The target is a DUF4410 domain-containing protein from Geovibrio.

Target sequence: MFKSLRGGLTALILTFFVISGCGYKIAGLEERANYTLSINSVYNMSSEPDLEREIEDVAVNFFSGRSALGDNGKSRYIADLRLRKLNFESRIVTKTGQTGTSSVTCELEIIIHDRTGKEVFTGNFSGRTVYDLTSDIGTNKRNRTDAINYVIKQSLTDFYHAFRP

Starting minibinder sequence: NPMTAAEFLKKYSDNIEELAKEYSESDIDFYLKVQKLFIESLKKDIKDDDDDDDDLKELLEEREENYEKFKKKYEEYKKEKKQ

Structure prediction before any mutation:
């Protein structure tokens, strides 16, 4: 009885891993898309200024890495990106007030049209991460920039999995 | 090598033009928000601490003075650049 239960559980776990392993290789971030899109516009609705270029750069890099970035005149789809929210929530973690953490949360709206101008997809995607606050302005700038880019990339990753034309 | 907040604010209070060449207004505004959070956290710790820690009170005074001096000069700098 006890020996049979262990064998059955082990076989079940191994079966799960084999199935997941096959899907895992196919679902990687470097998996190539079956479509192309171009980025038509980036609109920043957040209170954080001057992010349009960073959002576009992150998106260009993201879609290029998946062979999904196409020329405006030739791509199958046209994407509009709207950063609807970018919220920071900060806490101090040391008694002397020298270090802390900040969380950043974004909401990215993505609207897809085909070349006839028909809207074929719309969605809101979010991202969240935490980063360190320090007394050094250069470190804070790098950490904040990296965190913003990371949550945009998380949002694009969720879009990529949701948009299956 | 990272610089302490006290060292940074003291160094750049008289050299904001140099700082503004390396960092955008958004970078500096965010840094100041973080320094304000550190100051408020230190005020709370002193209020909640029954031991009356003179070292923490001295640290608070230094940080507030450096912060306010820097902020005043930075706001003056921003006004001059917009004209």
């Amino acid at each position: 009885m006890f020996k049979s239960l262990r064998g059955g559980l082990t076989a079940l776990i191994l079966t799960f891993f084999v199935i997941s392993g096959c899907g895992y290789k196919i679902a990687g971030l470097e998996e190539r898309a079956n479509y192309t899109l171009s980025i038509n516009s980036v609109y920043n609705m957040s209170s954080e200024p001057d992010l349009e270029r960073e959002i576009e750069d992150v998106a260009v890099n993201f879609f290029s890495g998946r062979s999904a970035l196409g020329d405006n005149g030739k791509s199958r789809y046209i994407a509009d990106l709207r950063l609807r929210k970018l919220n920071f929530e900060s806490r101090i973690v040391t008694k002397t007030g020298q270090t802390g953490t900040s969380s950043v949360t974004c909401e990215l709206e993505i609207i897809i049209h085909d070349r006839t101008g028909k809207e074929v997809f719309t969605g809101n995607f979010s991202g969240r991460t935490v980063y360190d606050l320090t007394s050094d302005i250069g470190t804070n700038k790098r950490n904040r920039t990296d965190a913003i880019n990371y949550v945009i990339k998380q949002s694009l990753t969720d879009f990529y999995h949701a948009f299956r034309p | 090598n990272p610089m302490t907040a006290a060292e940074f604010l003291k160094k750049y209070s008289d050299n904001i033009e140099e700082l503004a060449k390396e960092y955008s207004e958004s970078d500096i505004d965010f840094y100041l928000k973080v320094q304000k959070l550190f100051i408020e956290s230190l005020k709370k710790d002193i209020k909640d601490d029954d031991d009356d820690d003179d070292d923490l009170k001295e640290l608070l005074e230094e940080r507030e003075e450096n912060y306010e001096k820097f902020k005043k000069k930075y706001e003056e700098y921003k006004k001059e650049k917009k004209q």

All structures here were modelled, and every effect on binding is a computed judgement of the predicted interface, not a measurement.

The first mutant, Phe38→Lys, scored below the starting design. In the binder's third helix, Phe38 had rested against the target's Ile92, Gly97, Gln98, Thr99 and Thr134. With lysine, the model could not place the binder reliably. A flexible, charged chain was probably a poor substitute for a broad ring on this uncharged surface.

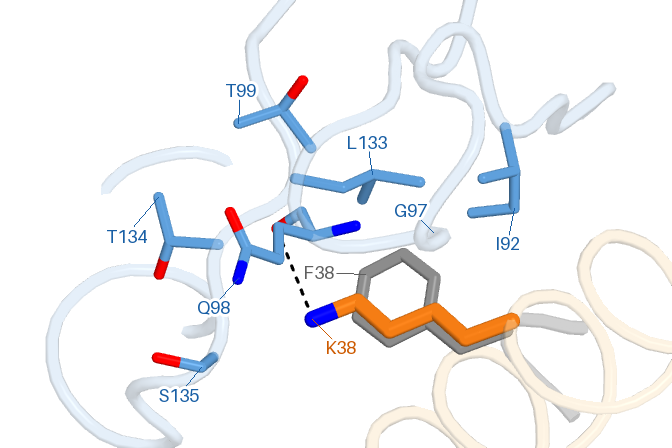
Phe38→Lys near target Ile92, Gly97 to Thr99 and Leu133 to Ser135, with the old side chain gray, the new one orange and target residues blue. Each close-up shows one of several predicted models, with close polar atoms joined by dashes; only those that persist from model to model count as bonds in the text.

Tyr23→Val, Phe30→Gln and Ser41→Ile together brought a large predicted loss, and the binder's position became uncertain. Its loop residue Tyr23 had covered target Ile137, Gly138 and Lys141. In the third helix, Phe30 had met target Tyr131, Leu133 and Arg144, and Ser41 had met Ile92. Removing both rings may have cost too much contact surface, but no single mutation could be blamed.

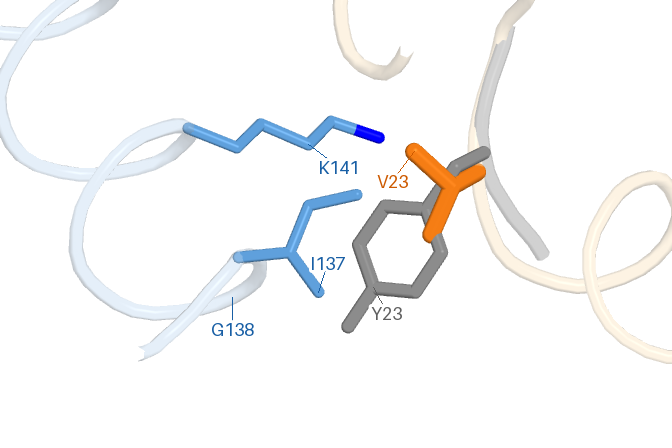
Tyr23→Val beside target Ile137, Gly138 and Lys141, with the mutant overlaid on the earlier pose.

Leu59→Glu, in the binder's fourth helix, came out ahead in the prediction. Leucine had only grazed target Thr96, while glutamate brushed both Thr96 and Gln98, and binder Phe30 gained contact with target Asn140. A carboxylate plausibly suited this polar loop better, though such light contacts hardly explained the gain. This mutant became the best design so far.

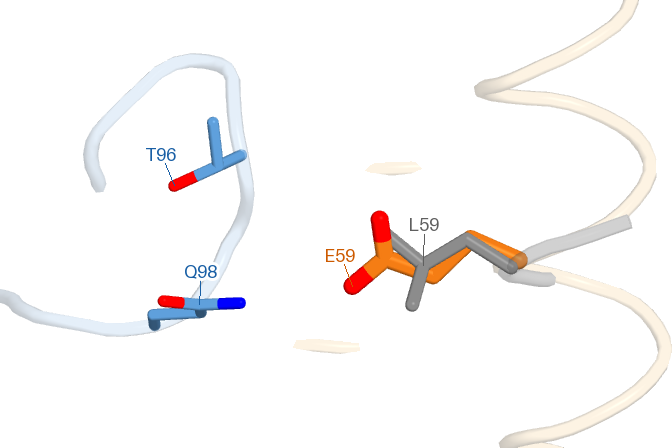
Leu59→Glu beside target Thr96 and Gln98.

The mutant combining Met3→Val, Tyr31→Leu and Gln35→His scored far below the best design so far and had no dependable pose. Binder Met3 and Gln35 had made only glancing contacts around target Ser135. Tyr31, in the third helix, had hydrogen-bonded to the Ser135 backbone and lain along Ser135, Asp136 and Ile137. Leucine has neither ring nor hydroxyl, making that mutation the likeliest cause, though it was not tested alone.

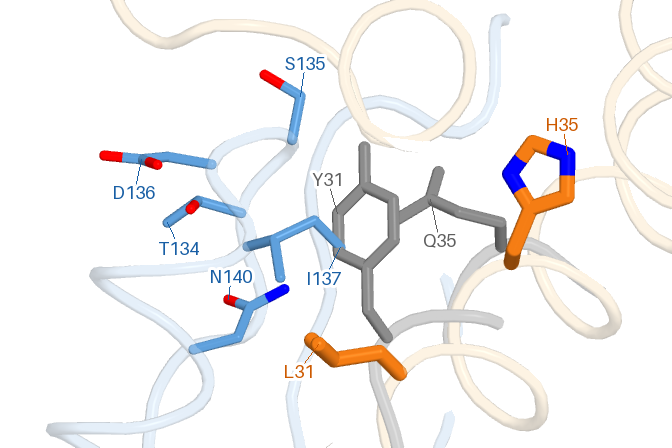
Tyr31→Leu and Gln35→His near target Thr134 to Ile137 and Asn140.

With Phe38→Pro and Leu56→Asp, the binder was far less likely to bind, by the model, which found no convincing placement. Binder Leu56, in the fourth helix, had lacked a consistent target contact, whereas Phe38 had spanned target Val93, Gly97 to Thr99, Leu133 and Thr134. Proline removed that ring and, lacking a backbone NH, may also have distorted the helix.

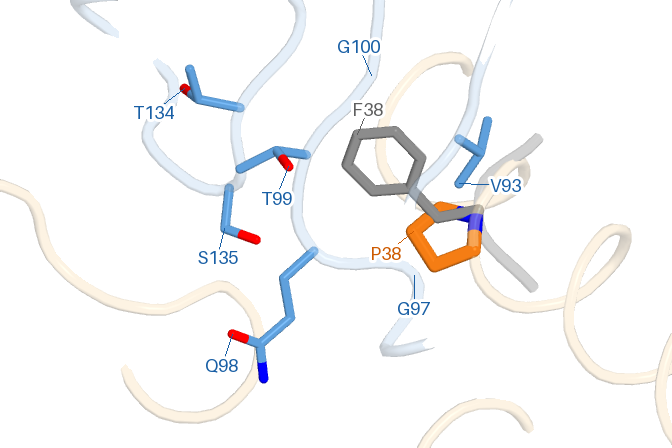
Phe38→Pro near target Val93, Gly97 to Gly100, Thr134 and Ser135, superimposed on the earlier pose.

Val34→Ile with Glu59→Leu was predicted to be strongly deleterious. Binder Val34, in the third helix, had sat against target Leu133, and the mutant could not be positioned with confidence. Restoring Leu59 undid the earlier gain, but the starting design had formed an interface with that leucine. This suggested that isoleucine's extra carbon fitted poorly at position 34.

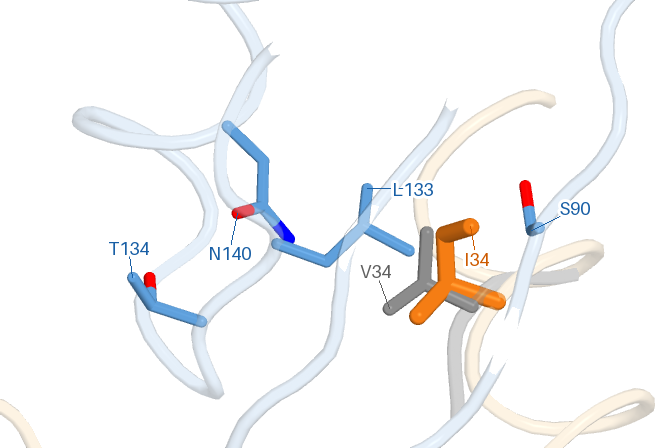
Val34→Ile near target Ser90, Leu133, Thr134 and Asn140.

Thr4→Asn, Tyr23→Phe and Glu59→Leu also fell far behind in the prediction, leaving the pose unresolved. Binder Thr4, near the N-terminus, had made no lasting target contact. Phenylalanine kept the ring that had faced target Ile137, Gly138 and Lys141, dropping only its hydroxyl. The old contacts offered no clear explanation, and the return to Leu59 confounded the comparison.

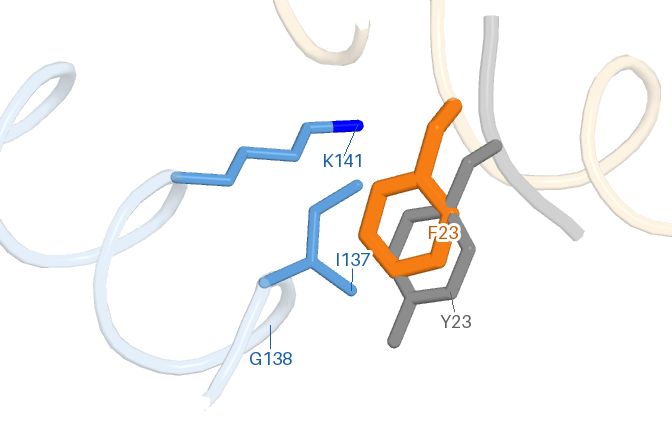
Tyr23→Phe beside target Ile137, Gly138 and Lys141.

On its own, Phe38→Gln produced a large predicted loss. Where the ring had fitted closely, glutamine merely skimmed target Ile92 and Gly97 to Thr99. Elsewhere, binder Phe30 lost target Asn140, Tyr31 lost Asp136, and Arg63 lost its hydrogen bond to the Gly97 backbone. The ring therefore seemed to steady the interface well beyond its own site.

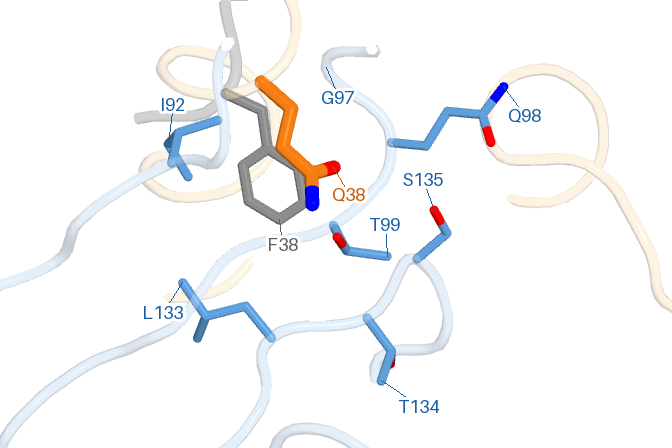
Phe38→Gln near target Ile92, Gly97 to Thr99 and Leu133 to Ser135.

The Tyr23→Arg and Leu37→Phe mutant scored far below the best design so far, without a trustworthy pose. Arginine put a positive charge where the binder's tyrosine had met target Lys141, inviting repulsion. Binder Leu37, in the third helix, had only just reached target Ser90, and a rigid ring might have crowded that area. Either could have contributed.

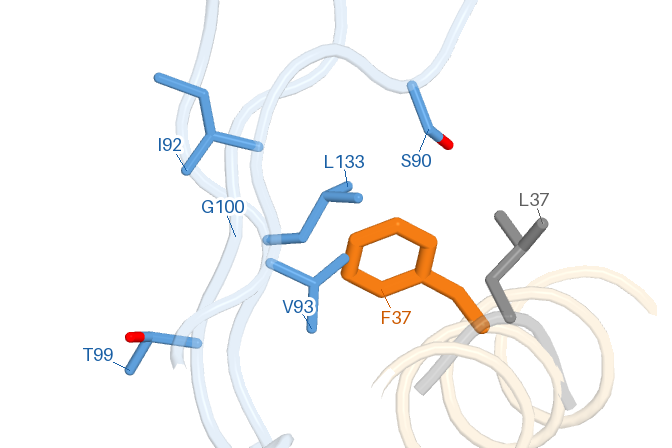
Leu37→Phe near target Ser90, Ile92, Val93, Thr99, Gly100 and Leu133, overlaid on the earlier pose.

Pairing Ile28→Glu with Phe30→Trp left the binder much less likely to bind, by the model. In its third helix, Ile28 had grazed target Ile137, and Phe30 had lain against Tyr131, Asn140 and Arg144. Tryptophan may have been too bulky, or glutamate unwelcome near a hydrophobic side chain. With no reliable pose, both remained conjecture.

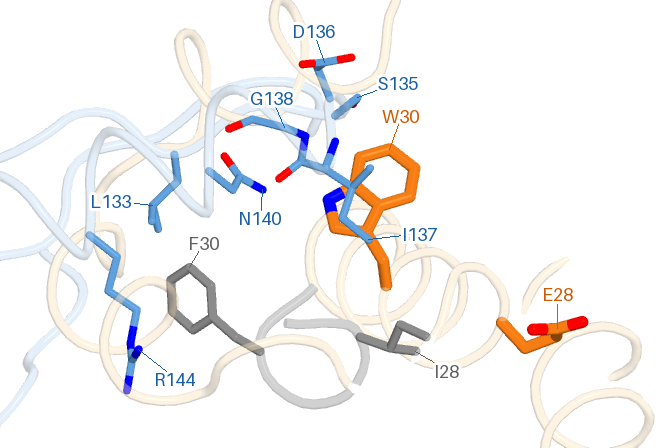
Phe30→Trp and Ile28→Glu near target Leu133, Ser135 to Gly138, Asn140 and Arg144, superimposed on the earlier pose.

Phe8→Tyr with Asp45→Ser gave a predicted gain. In the binder's first helix, residue 8 shifted from target Ile137 to Ser135 and Asp136. Nearby Tyr12 now leaned on Ile137 and hydrogen-bonded to its backbone and to Asp136. In the third helix, Ser45 replaced aspartate's faint contacts with a closer fit against target Lys95 and a hydrogen bond to its backbone. These additions apparently outweighed binder Phe30 losing target Asn140 and Tyr31 losing Asp136. Both mutations were carried forward, their separate contributions unknown.

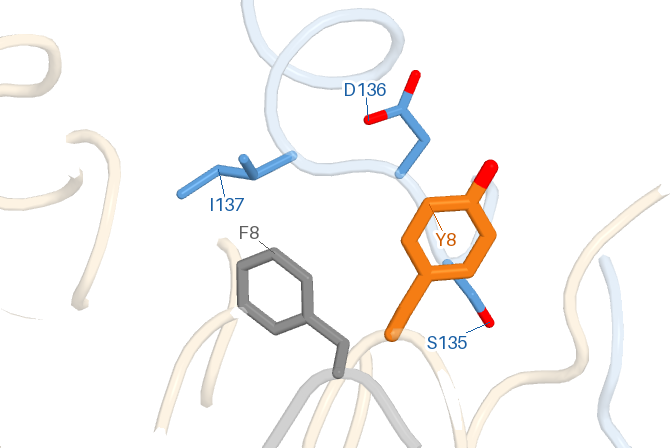
Phe8→Tyr beside target Ser135, Asp136 and Ile137.

Leu42→Asn, in the binder's third helix, was predicted to be neutral. Leucine had rested on target Thr96, whereas asparagine hydrogen-bonded to the Lys95 backbone. Binder Ser45 lost its own bond to that backbone, and Gln35 switched from target Ser135 to the Thr134 backbone. The changes seemed to balance out, and Leu42 stayed.

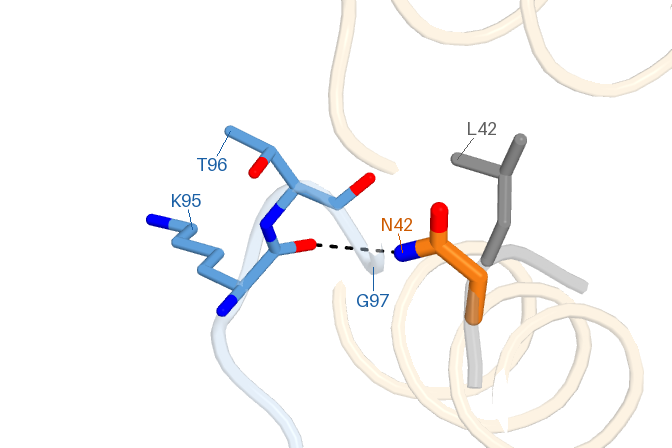
Leu42→Asn beside target Lys95, Thr96 and Gly97.

Phe30→Arg with Leu37→Met scored about level with the best design so far. Arginine gave up the ring's contacts with target Tyr131 and Leu133 and formed a salt bridge with Glu48, but lay against the similarly charged Arg144. Methionine reached target Ser90 instead of Ile92, and binder Glu59 lost a hydrogen bond it had by then formed with target Gln98. The new attraction may have been offset by repulsion and lost contacts, and neither mutation was kept.

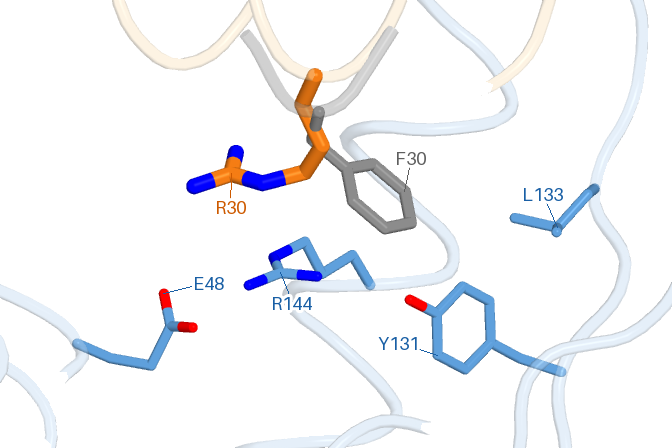
Phe30→Arg among target Glu48, Tyr131, Leu133 and Arg144.

For Tyr23→Trp, Phe38→His and Glu59→Asp, the result was a large predicted loss. Binder Trp23 retained tyrosine's target partners, and Asp59 still hydrogen-bonded to Gln98. His38 bonded to the target's Gly97 backbone and met Val93, but let go of Ile92, Gln98 and Thr134. Its smaller, more polar ring was a plausible cause, although the other mutations could have shared the blame.

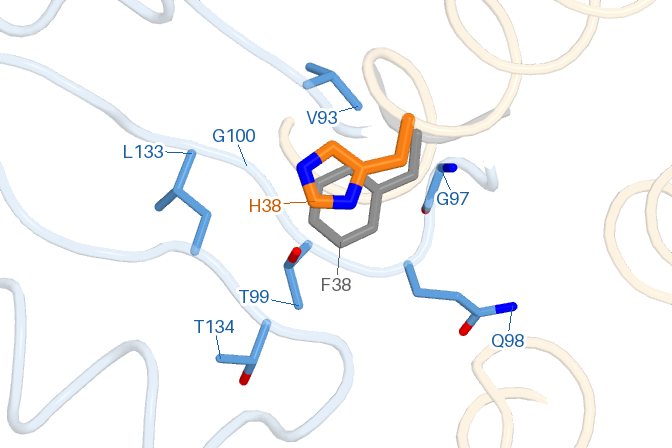
Phe38→His near target Val93, Gly97 to Gly100, Leu133 and Thr134.

The mutant carrying Tyr31→Phe and Phe38→Trp came out behind in the prediction. Binder Trp38 reached the same target residues as phenylalanine had. Phe31 still lay against target Ser135 and Ile137 but, without a hydroxyl, lost the hydrogen bond to the Ser135 backbone. Binder Ser45 also lost its bond to target Lys95. The missing hydroxyl, the bulkier tryptophan or both may have been responsible.

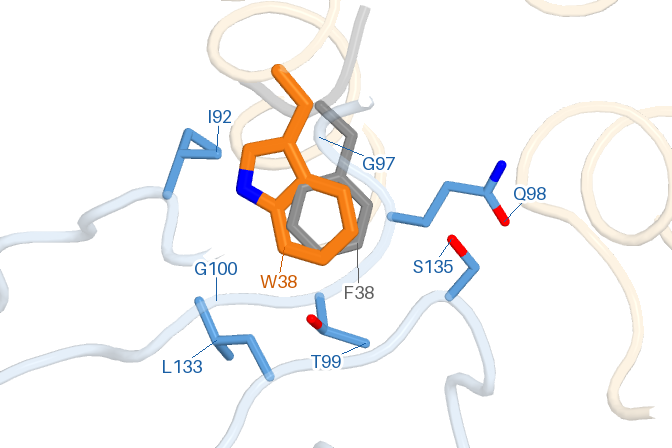
Phe38→Trp near target Ile92, Gly97 to Gly100, Leu133 and Ser135.

Tyr8→Phe, Tyr12→His and Phe38→Tyr were together predicted to be highly deleterious. Binder Phe8 held its contacts, but His12 lost tyrosine's hydrogen bonds to target Asp136 and Ile137 and scarcely reached the latter. Tyr38 bonded to the backbones of target Gln98 and Thr134 while losing Leu133, and binder Tyr31 and Gln35 both came away from Ser135. The new hydrogen bonds apparently could not make up for a weakened hold on target residues 135 to 137.

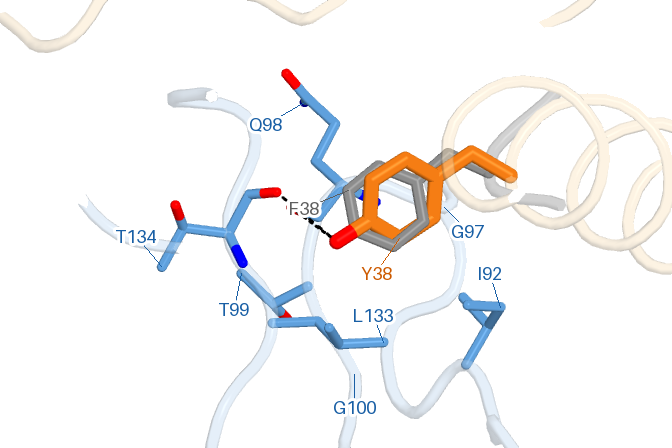
Phe38→Tyr near target Ile92, Gly97 to Gly100, Leu133 and Thr134.

Combining Tyr8→Leu, Tyr23→Trp and Leu37→Tyr put the mutant far below the best design so far, with no credible modelled placement. Leucine removed the binder ring that had met target Ser135 and Asp136, while larger side chains replaced those facing Ile137 and Ile92. Trp23 had been accommodated in an earlier pose, though that mutant also scored poorly, so the cause stayed open.

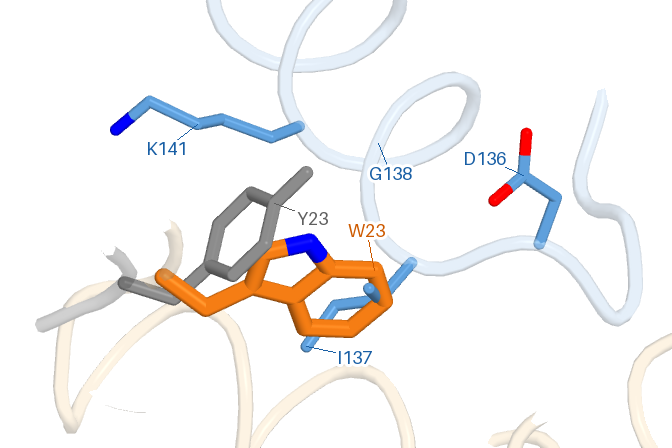
Tyr23→Trp near target Asp136, Ile137, Gly138 and Lys141, overlaid on the earlier pose.

Phe30→Arg, Ser41→Ala and Leu56→Lys together scored above the best design so far. Binder Arg30 again formed a salt bridge with target Glu48 while lying against Arg144. Ala41 met target Val93, giving up serine's contact with Ile92 and hydrogen bond to the Thr94 backbone. Lys56 lost leucine's faint touch on target Thr96. Binder Ala5 gained a backbone hydrogen bond to target Gln98, while Ser45 lost its bond to Lys95. Alanine's preference for helices may have helped, but Arg30 had earlier appeared in a neutral mutant, and no mutation could be credited individually. All three were kept.

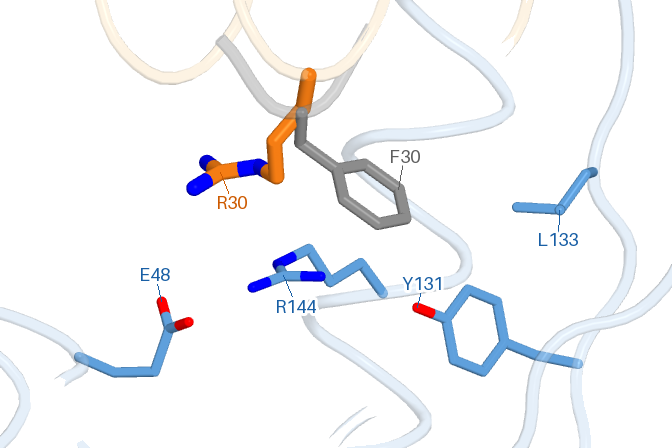
Phe30→Arg near target Glu48, Tyr131, Leu133 and Arg144.

That mutant was the best design overall, scoring far above the start with a confidently predicted interface. It carried Phe8→Tyr, Phe30→Arg, Ser41→Ala, Asp45→Ser, Leu56→Lys and Leu59→Glu.

Final sequence: NPMTAAEYLKKYSDNIEELAKEYSESDIDRYLKVQKLFIEALKKSIKDDDDDDDDKKEELEEREENYEKFKKKYEEYKKEKKQ

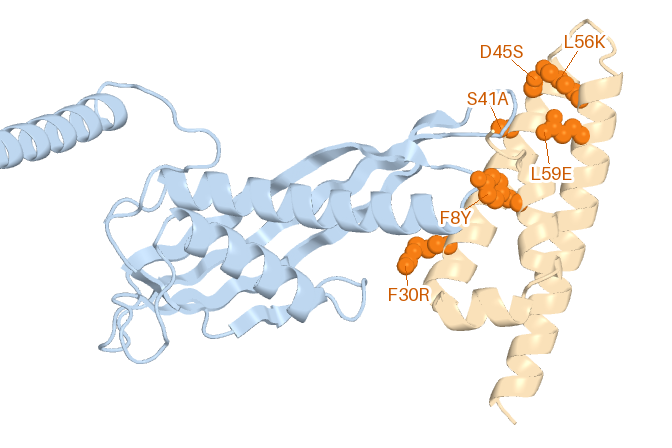
The final complex, with the target pale blue, the binder pale orange and side chains that differ from the start shown as orange spheres.

For this target, the predictions favored phenylalanine at binder position 38, spanning target Val93, Gly97 to Thr99, Leu133 and Thr134. They also favored tyrosines at binder positions 8, 12, 23 and 31 around target Ser135 to Lys141, with Tyr12 and Tyr31 supplying hydrogen bonds. Compact side chains suited binder positions 34, 41 and 45, facing target Leu133, Val93 and Lys95 respectively. Polar contacts completed the interface: binder Glu59 with target Gln98, Arg63 with the Thr96 and Gly97 backbone, Gln35 with Ser135, Asp27 with Lys141, and Arg30 with Glu48. Position 30 accepted phenylalanine or arginine, and position 42 leucine or asparagine.

The clearest thing to avoid was a charged or flexible polar side chain at binder position 38. More tentatively, since they came in combination with other mutations, the predictions disfavored other rings or proline there, replacing Tyr12, Tyr23 or Tyr31, enlarging Val34, and placing tryptophan at position 30 or an aromatic ring at position 37.